# Designing an antibody Fv against a RelE-family toxin

The starting design is an antibody Fv resting on a mostly helical face of a RelE-family toxin from Flavobacteriales. VH covers a largely hydrophobic patch, while VL meets polar and charged side chains alongside it. All structures and binding outcomes here are computed, not measured.

Target: MWKLEWTPEAEMQYYDILSYWTNHNKSNSYSMKIMNEVEKSEDLLIYNPFIGQEHYLSTPYFKIRSLLVLKNFSIIYRITEKIEILSFWDNRNDPTKLERLTL

Starting design: VH: EVQLVESGGGLVQPGGSLRLSCAASGFTISSVTTNWVRQAPGKGLEWVANIFPGNGMIYYVDSVRGRFTISRDNAKNSLYLQMNSLRAEDTAVYYCARGGGDRGTSFTLYADYWGQGTLVTVSS VL: DIQMTQSPSTLSASVGDRVTITCRASQSVDIFLAWYQQKPRKAPKLLIYKASRLESGVPSRFSGSGSGTEFTLTISSLQPDDFATYYCQQQYNYPLTFGGGTKVEIK

Predicted complex (target, then binder):
């Protein structure tokens, strides 16, 4: 089984999304659903990290993959000796903000 | 070595207040979800509250909401439970518990390490 | 709140027996269920997480199965060290409710 780690940036993005939806909905139900689907997605990646689609920001030297979560979110990650979660991404955001991952 | 050590339990009258502490070692308390779980004498386990890593989102069971406050001091690597307006039904052993942090995710809610517990008795 | 119902509340078994404990949720909790073991005057110990995943250091005679509303904890060959009370806990939604417990007594 692969090791999986979140970058500090990805963790903060994830917490910010959970907090936003809890406050927006005045309920934790949707943020719990996000958490549960992320945890299931992590299990899938740990078992087979190649299930995500290659992301358009990939270069020959820096391959990035994306796994969809709940329609509107993506786990953005790369595979080295481990699975490194680079971002937890709201797909409605400006995609140019992801370009920093390849720099 | 991961350890959690609770303190601050004791005997208190109804309507009183008490502050529980949980000193953590072997891990950074702000990097995982941490919980308070209680067990009334001769009864089962009841989840009371947790606090998330990072921005510290907080959740409570309804019976303690507005009376109990969970908090964390990252500099002291410690978790706290401030208990106000105590009632007889709050009598229990209170456990501090860490959310599972060793499986590659710091966000899981299952508790992989527990303290020894501290007894709170609310009695006239 | 999601109610968790364990059965039986108490069982007696001999060393070597296969023991099965069940946990039923009042609504689906998907796979988000943990099993804990608690010995008298001790803190709980995590056995199983995500319904079927064995926690590190837990003997392989313990196994979990189920999803949705019905879950089981199985001890394939009961050992003297296994007398304890067992709790399930759902982690699907707040509050994170426990079952009422199952006390396993060894004859």

Numbering is sequential along each chain. Binder residues are marked VH or VL, and unmarked residues belong to the target. Each design adds mutations to the template, the best design so far.

## VH Gly54 to Leu, VL Tyr92 to Thr

VH Gly54 grazes Tyr15, and VL Tyr92 makes a backbone hydrogen bond with Asn36. Are these mutations likely to make the binder stickier? No, predicted binding is about unchanged, so the template stays.

The leucine packs against Glu11 and Tyr15, while the threonine only brushes Met32 and Asn36. A gain and a loss may cancel.

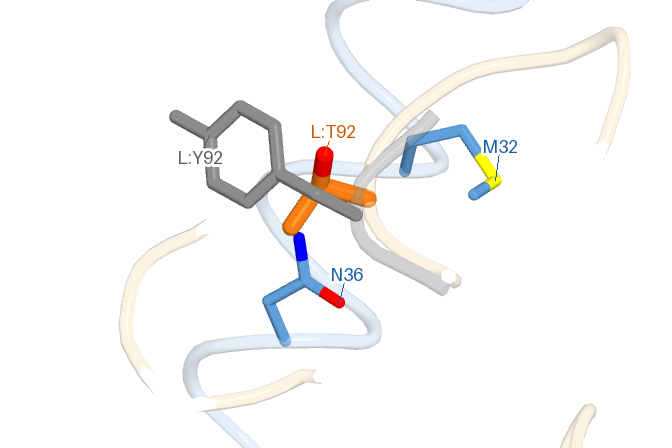
VL Tyr92 (gray) to Thr (orange), with the target's Met32 and Asn36 in blue. These views use one predicted model apiece and draw its polar contacts as dashes; the text goes by what most predictions agree on, which may be fewer bonds.

## VH Phe107 to Ile, VL Phe32 to Tyr

VH Phe107 touches Trp6, Glu11, Tyr14 and Tyr15; VL Phe32 lies against Asn36, Glu39 and Lys40. How does this design compare with the template? It is predicted to bind worse.

The isoleucine reaches Met35 but loses Trp6 and Glu11. The tyrosine hydrogen-bonds to the Asn36 backbone but leaves Glu39 and Lys40. The new contacts apparently fail to repay the lost packing.

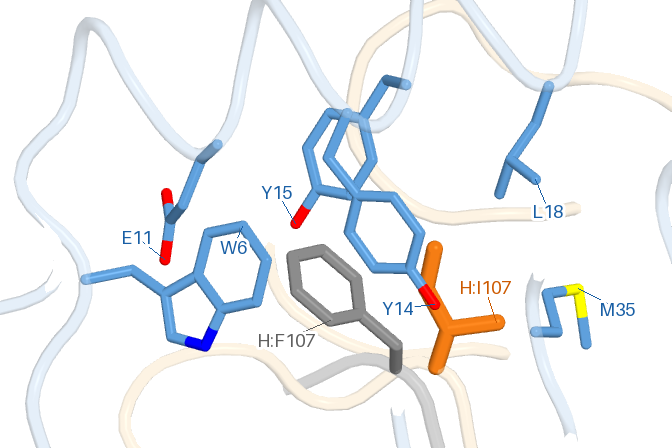
VH Phe107 to Ile, with Trp6, Glu11, Tyr14, Tyr15 and Met35.

## VH Met57 to Gly, VL Tyr92 to Trp

VH Met57 rests on Leu18 and Ser19, and VL Tyr92 bonds with Asn36. Would this design be one to order? No, predicted binding drops sharply.

No reliable complex emerges. Removing the methionine's packing or fitting in a larger ring could each be responsible.

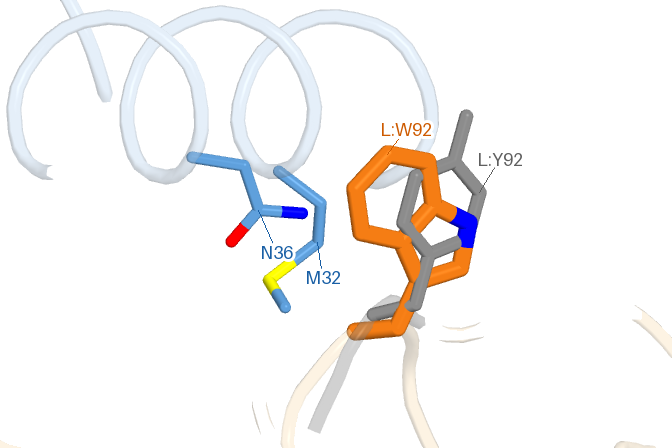
VL Tyr92 to Trp, with Met32 and Asn36.

## VH Phe107 to Val, VL Ile31 to Lys

VH Phe107 spans Trp6, Glu11, Tyr14 and Tyr15, while VL Ile31 skims Lys40. How does binding shift, if at all? It shifts downward in the prediction.

The valine retains only Tyr15, and the lysine finds no lasting partner. Lost packing may matter, as may placing a positive charge near Lys40.

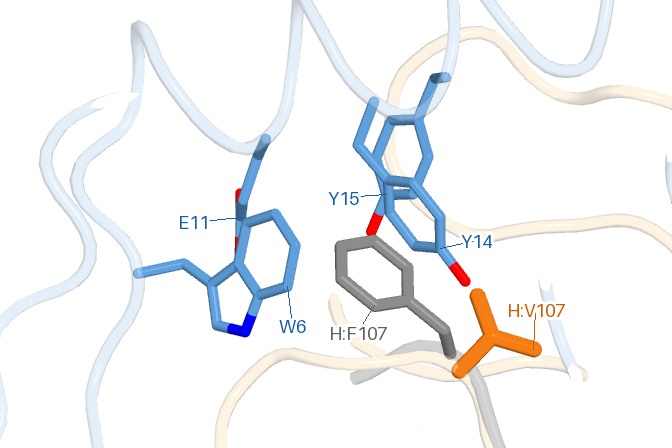
VH Phe107 to Val, with Trp6, Glu11, Tyr14 and Tyr15.

## VH Tyr59 to His, VL Phe32 to Glu

VH Tyr59 leans on Asn28, and VL Phe32 covers Asn36, Glu39 and Lys40. Do these mutations make the binder stickier? No, it is predicted to be far less sticky.

The model cannot place it with confidence. The glutamate is a plausible culprit, replacing a flat ring with negative charge beside Glu39.

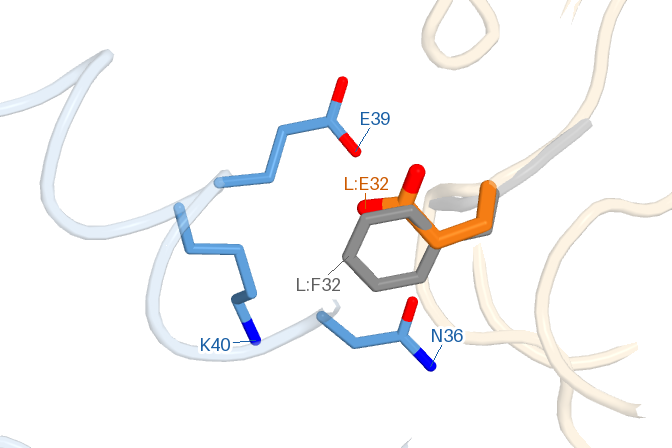
VL Phe32 to Glu, laid onto the template's pose, with Asn36, Glu39 and Lys40.

## VL Tyr92 to Ile, VL Asn93 to Phe

VL Tyr92 bonds with Asn36, and VL Asn93 lightly touches Asn28, Ser29 and Met32. Would this count as affinity maturation? No, computed affinity erodes severely.

There is no dependable pose to inspect. Two adjacent hydrophobic replacements may disturb how CDR-L3 meets this partly polar surface.

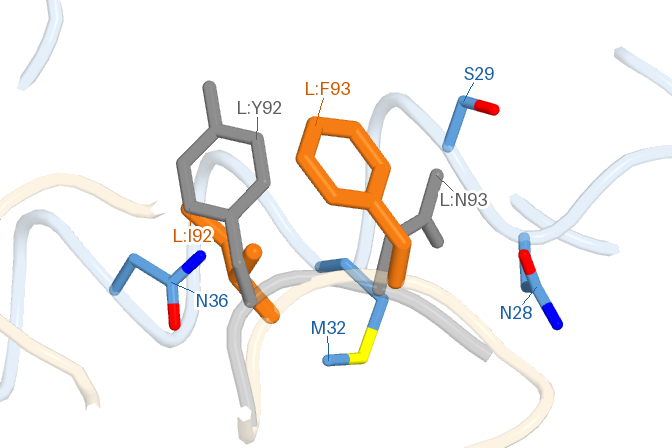
VL Tyr92 to Ile and VL Asn93 to Phe, laid onto the template's pose, with Asn28, Ser29, Met32 and Asn36.

## VL Arg53 to Gln, VL Tyr92 to Leu

VL Arg53 forms a salt bridge with Asp43, and VL Tyr92 bonds with Asn36. Is this pair likely to be stickier? No, it is likely far less sticky.

The pose is again uncertain. Neutral glutamine cannot form the salt bridge, though the leucine may share the blame.

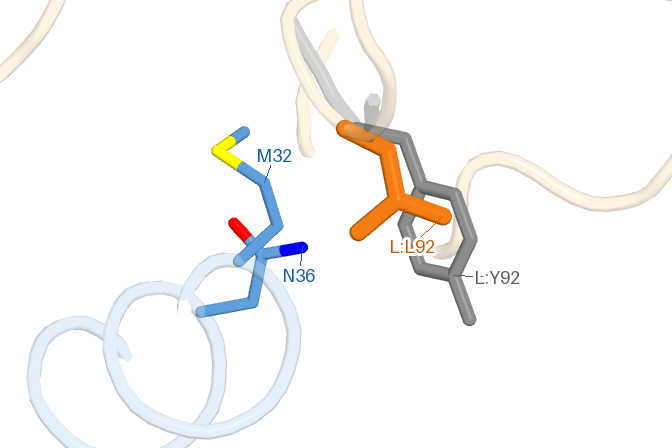
VL Tyr92 to Leu, laid onto the template's pose, with Met32 and Asn36.

## VL Phe32 to Ile, VL Tyr94 to Leu

VL Phe32 contacts Asn36, Glu39 and Lys40; VL Tyr94 contacts Asn28 and Met32. How does this design compare with the template? Its modelled binding is worse.

The leucine keeps both partners, but the isoleucine barely reaches Asn36, and the pose moves. This suggests that the phenylalanine's broad ring helps seat VL.

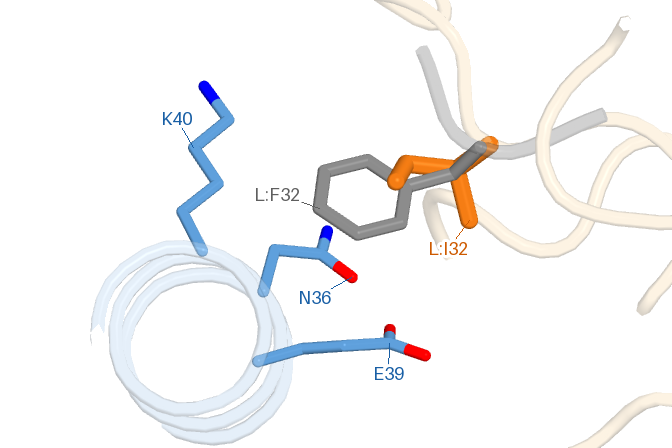
VL Phe32 to Ile, with Asn36, Glu39 and Lys40.

## VH Gly100 to Pro, VL Ile31 to Tyr

VH Gly100 has no stable target contact, and VL Ile31 skims Lys40. Would this design be one to order? Yes, predicted binding improves, and it becomes the template.

The tyrosine packs against Lys40 and hydrogen-bonds to Asp43, a natural use of a ring with a polar tip. VH Asn55 and VH Met57 also gain contact with Tyr15. The proline stays off the target but may stiffen CDR-H3, so either mutation could contribute.

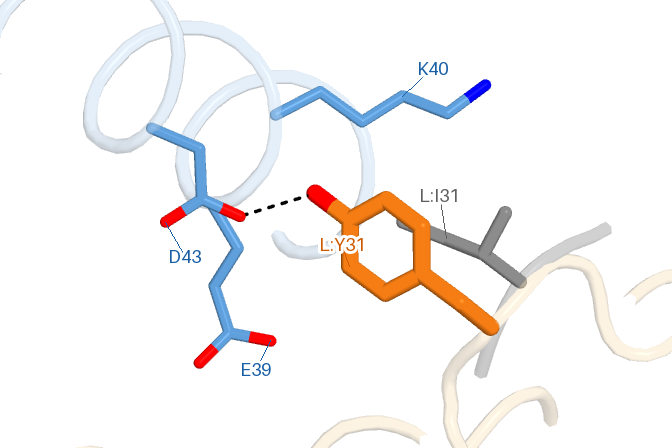
VL Ile31 to Tyr, with Glu39, Lys40 and Asp43.

## VH Tyr59 to Pro, VH Thr108 to Ser

VH Tyr59 leans on Asn28, while VH Thr108 has no steady partner. Which way does binding shift, if at all? Upward, by prediction, and both mutations join the template.

The serine hydrogen-bonds to Glu39. The proline hardly touches Asn28, but VH Met57 now packs there and on Thr22, while VH Asn55 and VH Gly56 release Tyr15. The new bond and a resettled CDR-H2 may both help.

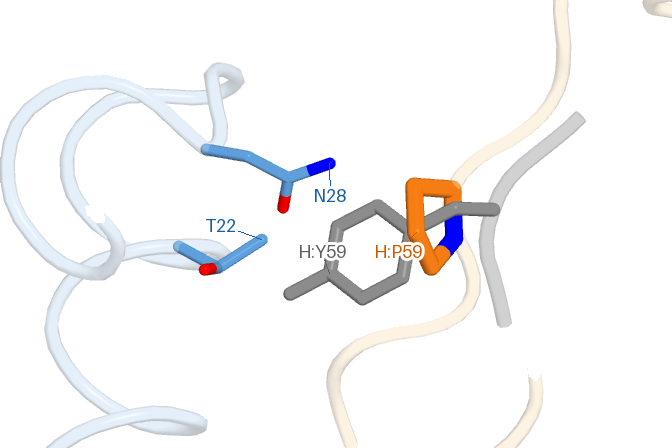
VH Tyr59 to Pro, with Thr22 and Asn28.

## VL Tyr94 to Ser, VL Leu96 to Glu

VL Tyr94 packs against Asn28 and Met32, and VL Leu96 makes no consistent contact. Does this pair make the binder stickier? No, it is predicted to be about equally sticky, and the template stays.

The serine only grazes Met32, but the glutamate packs there, and VH Ser106 gains Trp6 and Glu42. These gains may offset the lost ring.

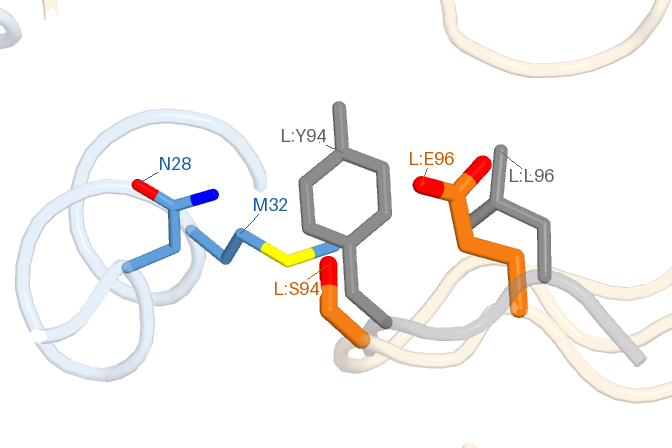
VL Tyr94 to Ser and VL Leu96 to Glu, with Asn28 and Met32.

## VH Phe52 to Leu, VH Phe107 to Pro

VH Phe52 touches Tyr15 and Met35; VH Phe107 touches Trp6, Glu11, Tyr14 and Tyr15. Would this count as affinity maturation? Yes, predicted affinity rises, giving a new template.

The leucine keeps only Met35 and the proline only Tyr15, but their neighbours gain. VH Gly104 forms a backbone-to-backbone hydrogen bond with Trp6, VH Thr105 packs on Leu4, and VH Met57 reaches Met35. Proline may shape CDR-H3 to meet the target's strand in a way isoleucine and valine did not, although the accompanying mutations also differ.

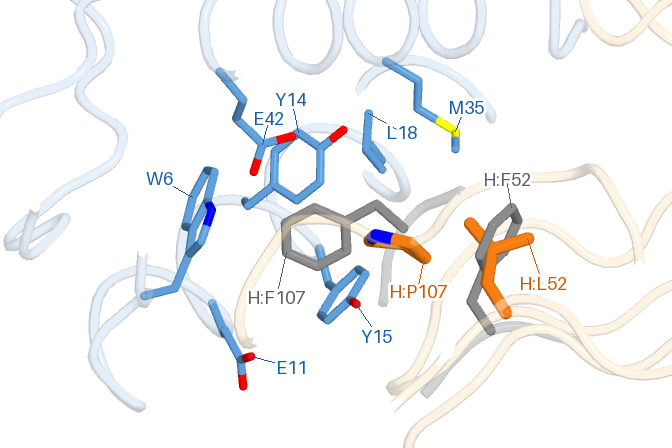
VH Phe52 to Leu and VH Phe107 to Pro, with Trp6, Tyr14, Tyr15 and Met35.

## VH Met57 to Asn, VL Lys50 to Tyr

VH Met57 now contacts Thr22, Asn28, Ser31 and Met35, and VL Lys50 forms salt bridges with Glu39 and Asp43. Is this design likely to be stickier? No, it is likely much less sticky.

The asparagine retains only Thr22. The tyrosine hydrogen-bonds to Glu39 but lacks the charge for salt bridges. VH Ser108 and VL Tyr31 also lose their hydrogen bonds, so both packing and polar anchoring probably suffer.

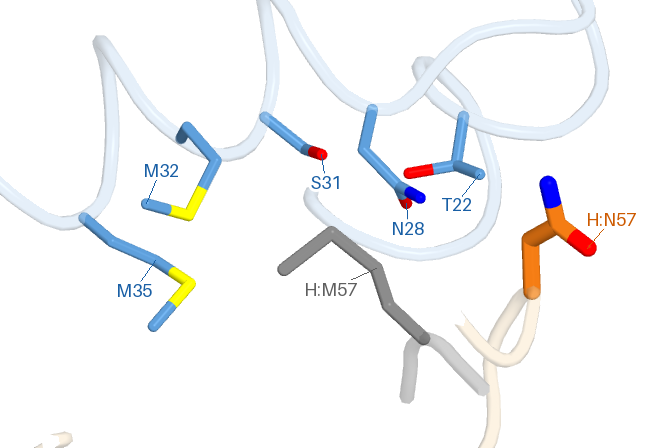
VH Met57 to Asn, with Thr22, Asn28, Ser31 and Met35.

## VH Ser106 to Trp, VL Arg53 to Asn

VH Ser106 packs on Trp6 and Tyr14 and hydrogen-bonds to Glu42, while VL Arg53 pairs with Asp43. How does this design compare with the template? It is predicted to bind far worse.

The tryptophan packs against Tyr14, Tyr15 and Met35 but gives up Trp6 and Glu42, and the asparagine loses Asp43. Added bulk seems a poor trade for bonds to these acids.

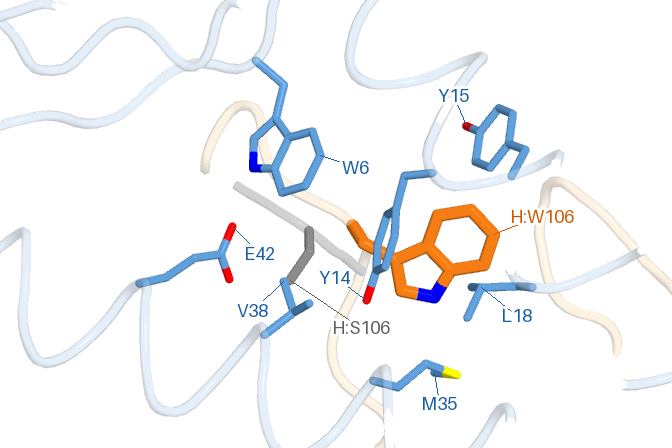
VH Ser106 to Trp, with Trp6, Tyr14, Tyr15, Met35 and Glu42.

## VH Ser108 to Leu, VL Tyr31 to Ile

VH Ser108 hydrogen-bonds to Glu39; VL Tyr31 packs on Lys40 and bonds to Asp43. Would this design be one to order? No, predicted binding drops.

The leucine merely packs against Glu39, and the isoleucine makes no lasting contact. Each mutation removes a hydroxyl that served a carboxylate, which likely explains the decline.

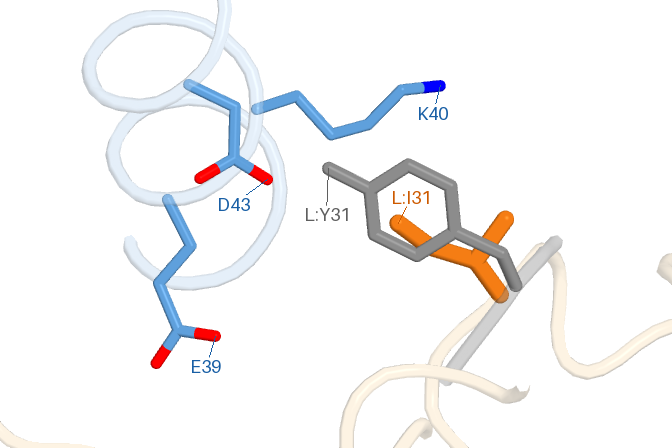
VL Tyr31 to Ile, with Glu39, Lys40 and Asp43.

## VL Tyr31 to His, VL Tyr92 to Val

VL Tyr31 engages Lys40 and Asp43, and VL Tyr92 bonds with Asn36. How does binding shift, if at all? The prediction shifts steeply downward.

The histidine bonds to Glu39 instead, and the valine trades Asn36 for packing on Asn28 and Met32. VH Met57 also loses Asn28, Ser31 and Met35, suggesting that the disturbance spreads across the interface.

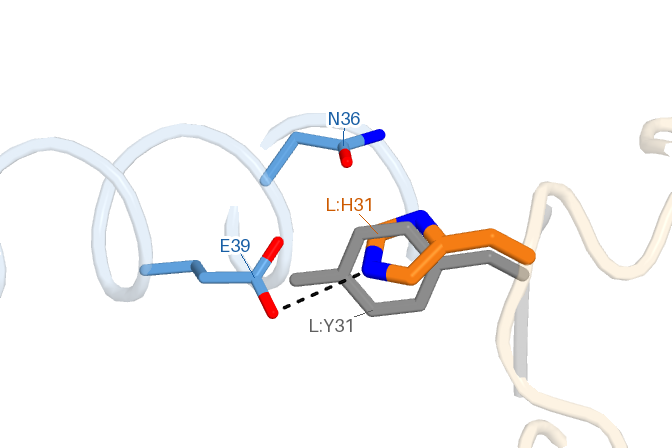
VL Tyr31 to His, with the template laid onto the new pose, beside Asn36 and Glu39.

## What this target wants

The best design carries VH Phe52 to Leu, VH Tyr59 to Pro, VH Gly100 to Pro, VH Phe107 to Pro, VH Thr108 to Ser and VL Ile31 to Tyr. It has a confidently modelled interface and is predicted to bind far better than the start.

Best design: VH: EVQLVESGGGLVQPGGSLRLSCAASGFTISSVTTNWVRQAPGKGLEWVANILPGNGMIPYVDSVRGRFTISRDNAKNSLYLQMNSLRAEDTAVYYCARGPGDRGTSPSLYADYWGQGTLVTVSS VL: DIQMTQSPSTLSASVGDRVTITCRASQSVDYFLAWYQQKPRKAPKLLIYKASRLESGVPSRFSGSGSGTEFTLTISSLQPDDFATYYCQQQYNYPLTFGGGTKVEIK

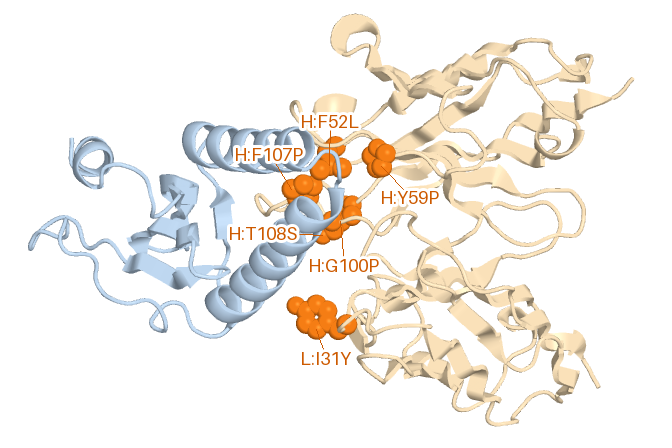
The whole complex, with the target pale blue, the binder pale orange and the mutated side chains as orange spheres.

Because mutations come in pairs, advice on single positions is inference. The predictions favor hydrophobic packing over Tyr15, Met32 and Met35, supplied by VH Leu52, VH Pro53, VH Met57, VH Pro107 and VH Leu109. They also favor a CDR-H3 whose backbone meets Trp6.

At the acidic patch, they favor positive charges and hydroxyls: VL Lys50 and VL Arg53 for salt bridges, VH Ser106 for Glu42, VH Ser108 for Glu39, and VL Tyr31 for Asp43. VL Asp30 answers Lys40, while VL Phe32 and VL Tyr92 hold the region around Asn36.

The predictions argue against shortening VH Met57, replacing VL Phe32, or removing the charges and hydroxyls that face the acids. Hydrophobic replacements for VL Tyr92 also fare badly, and only the design with threonine there holds level.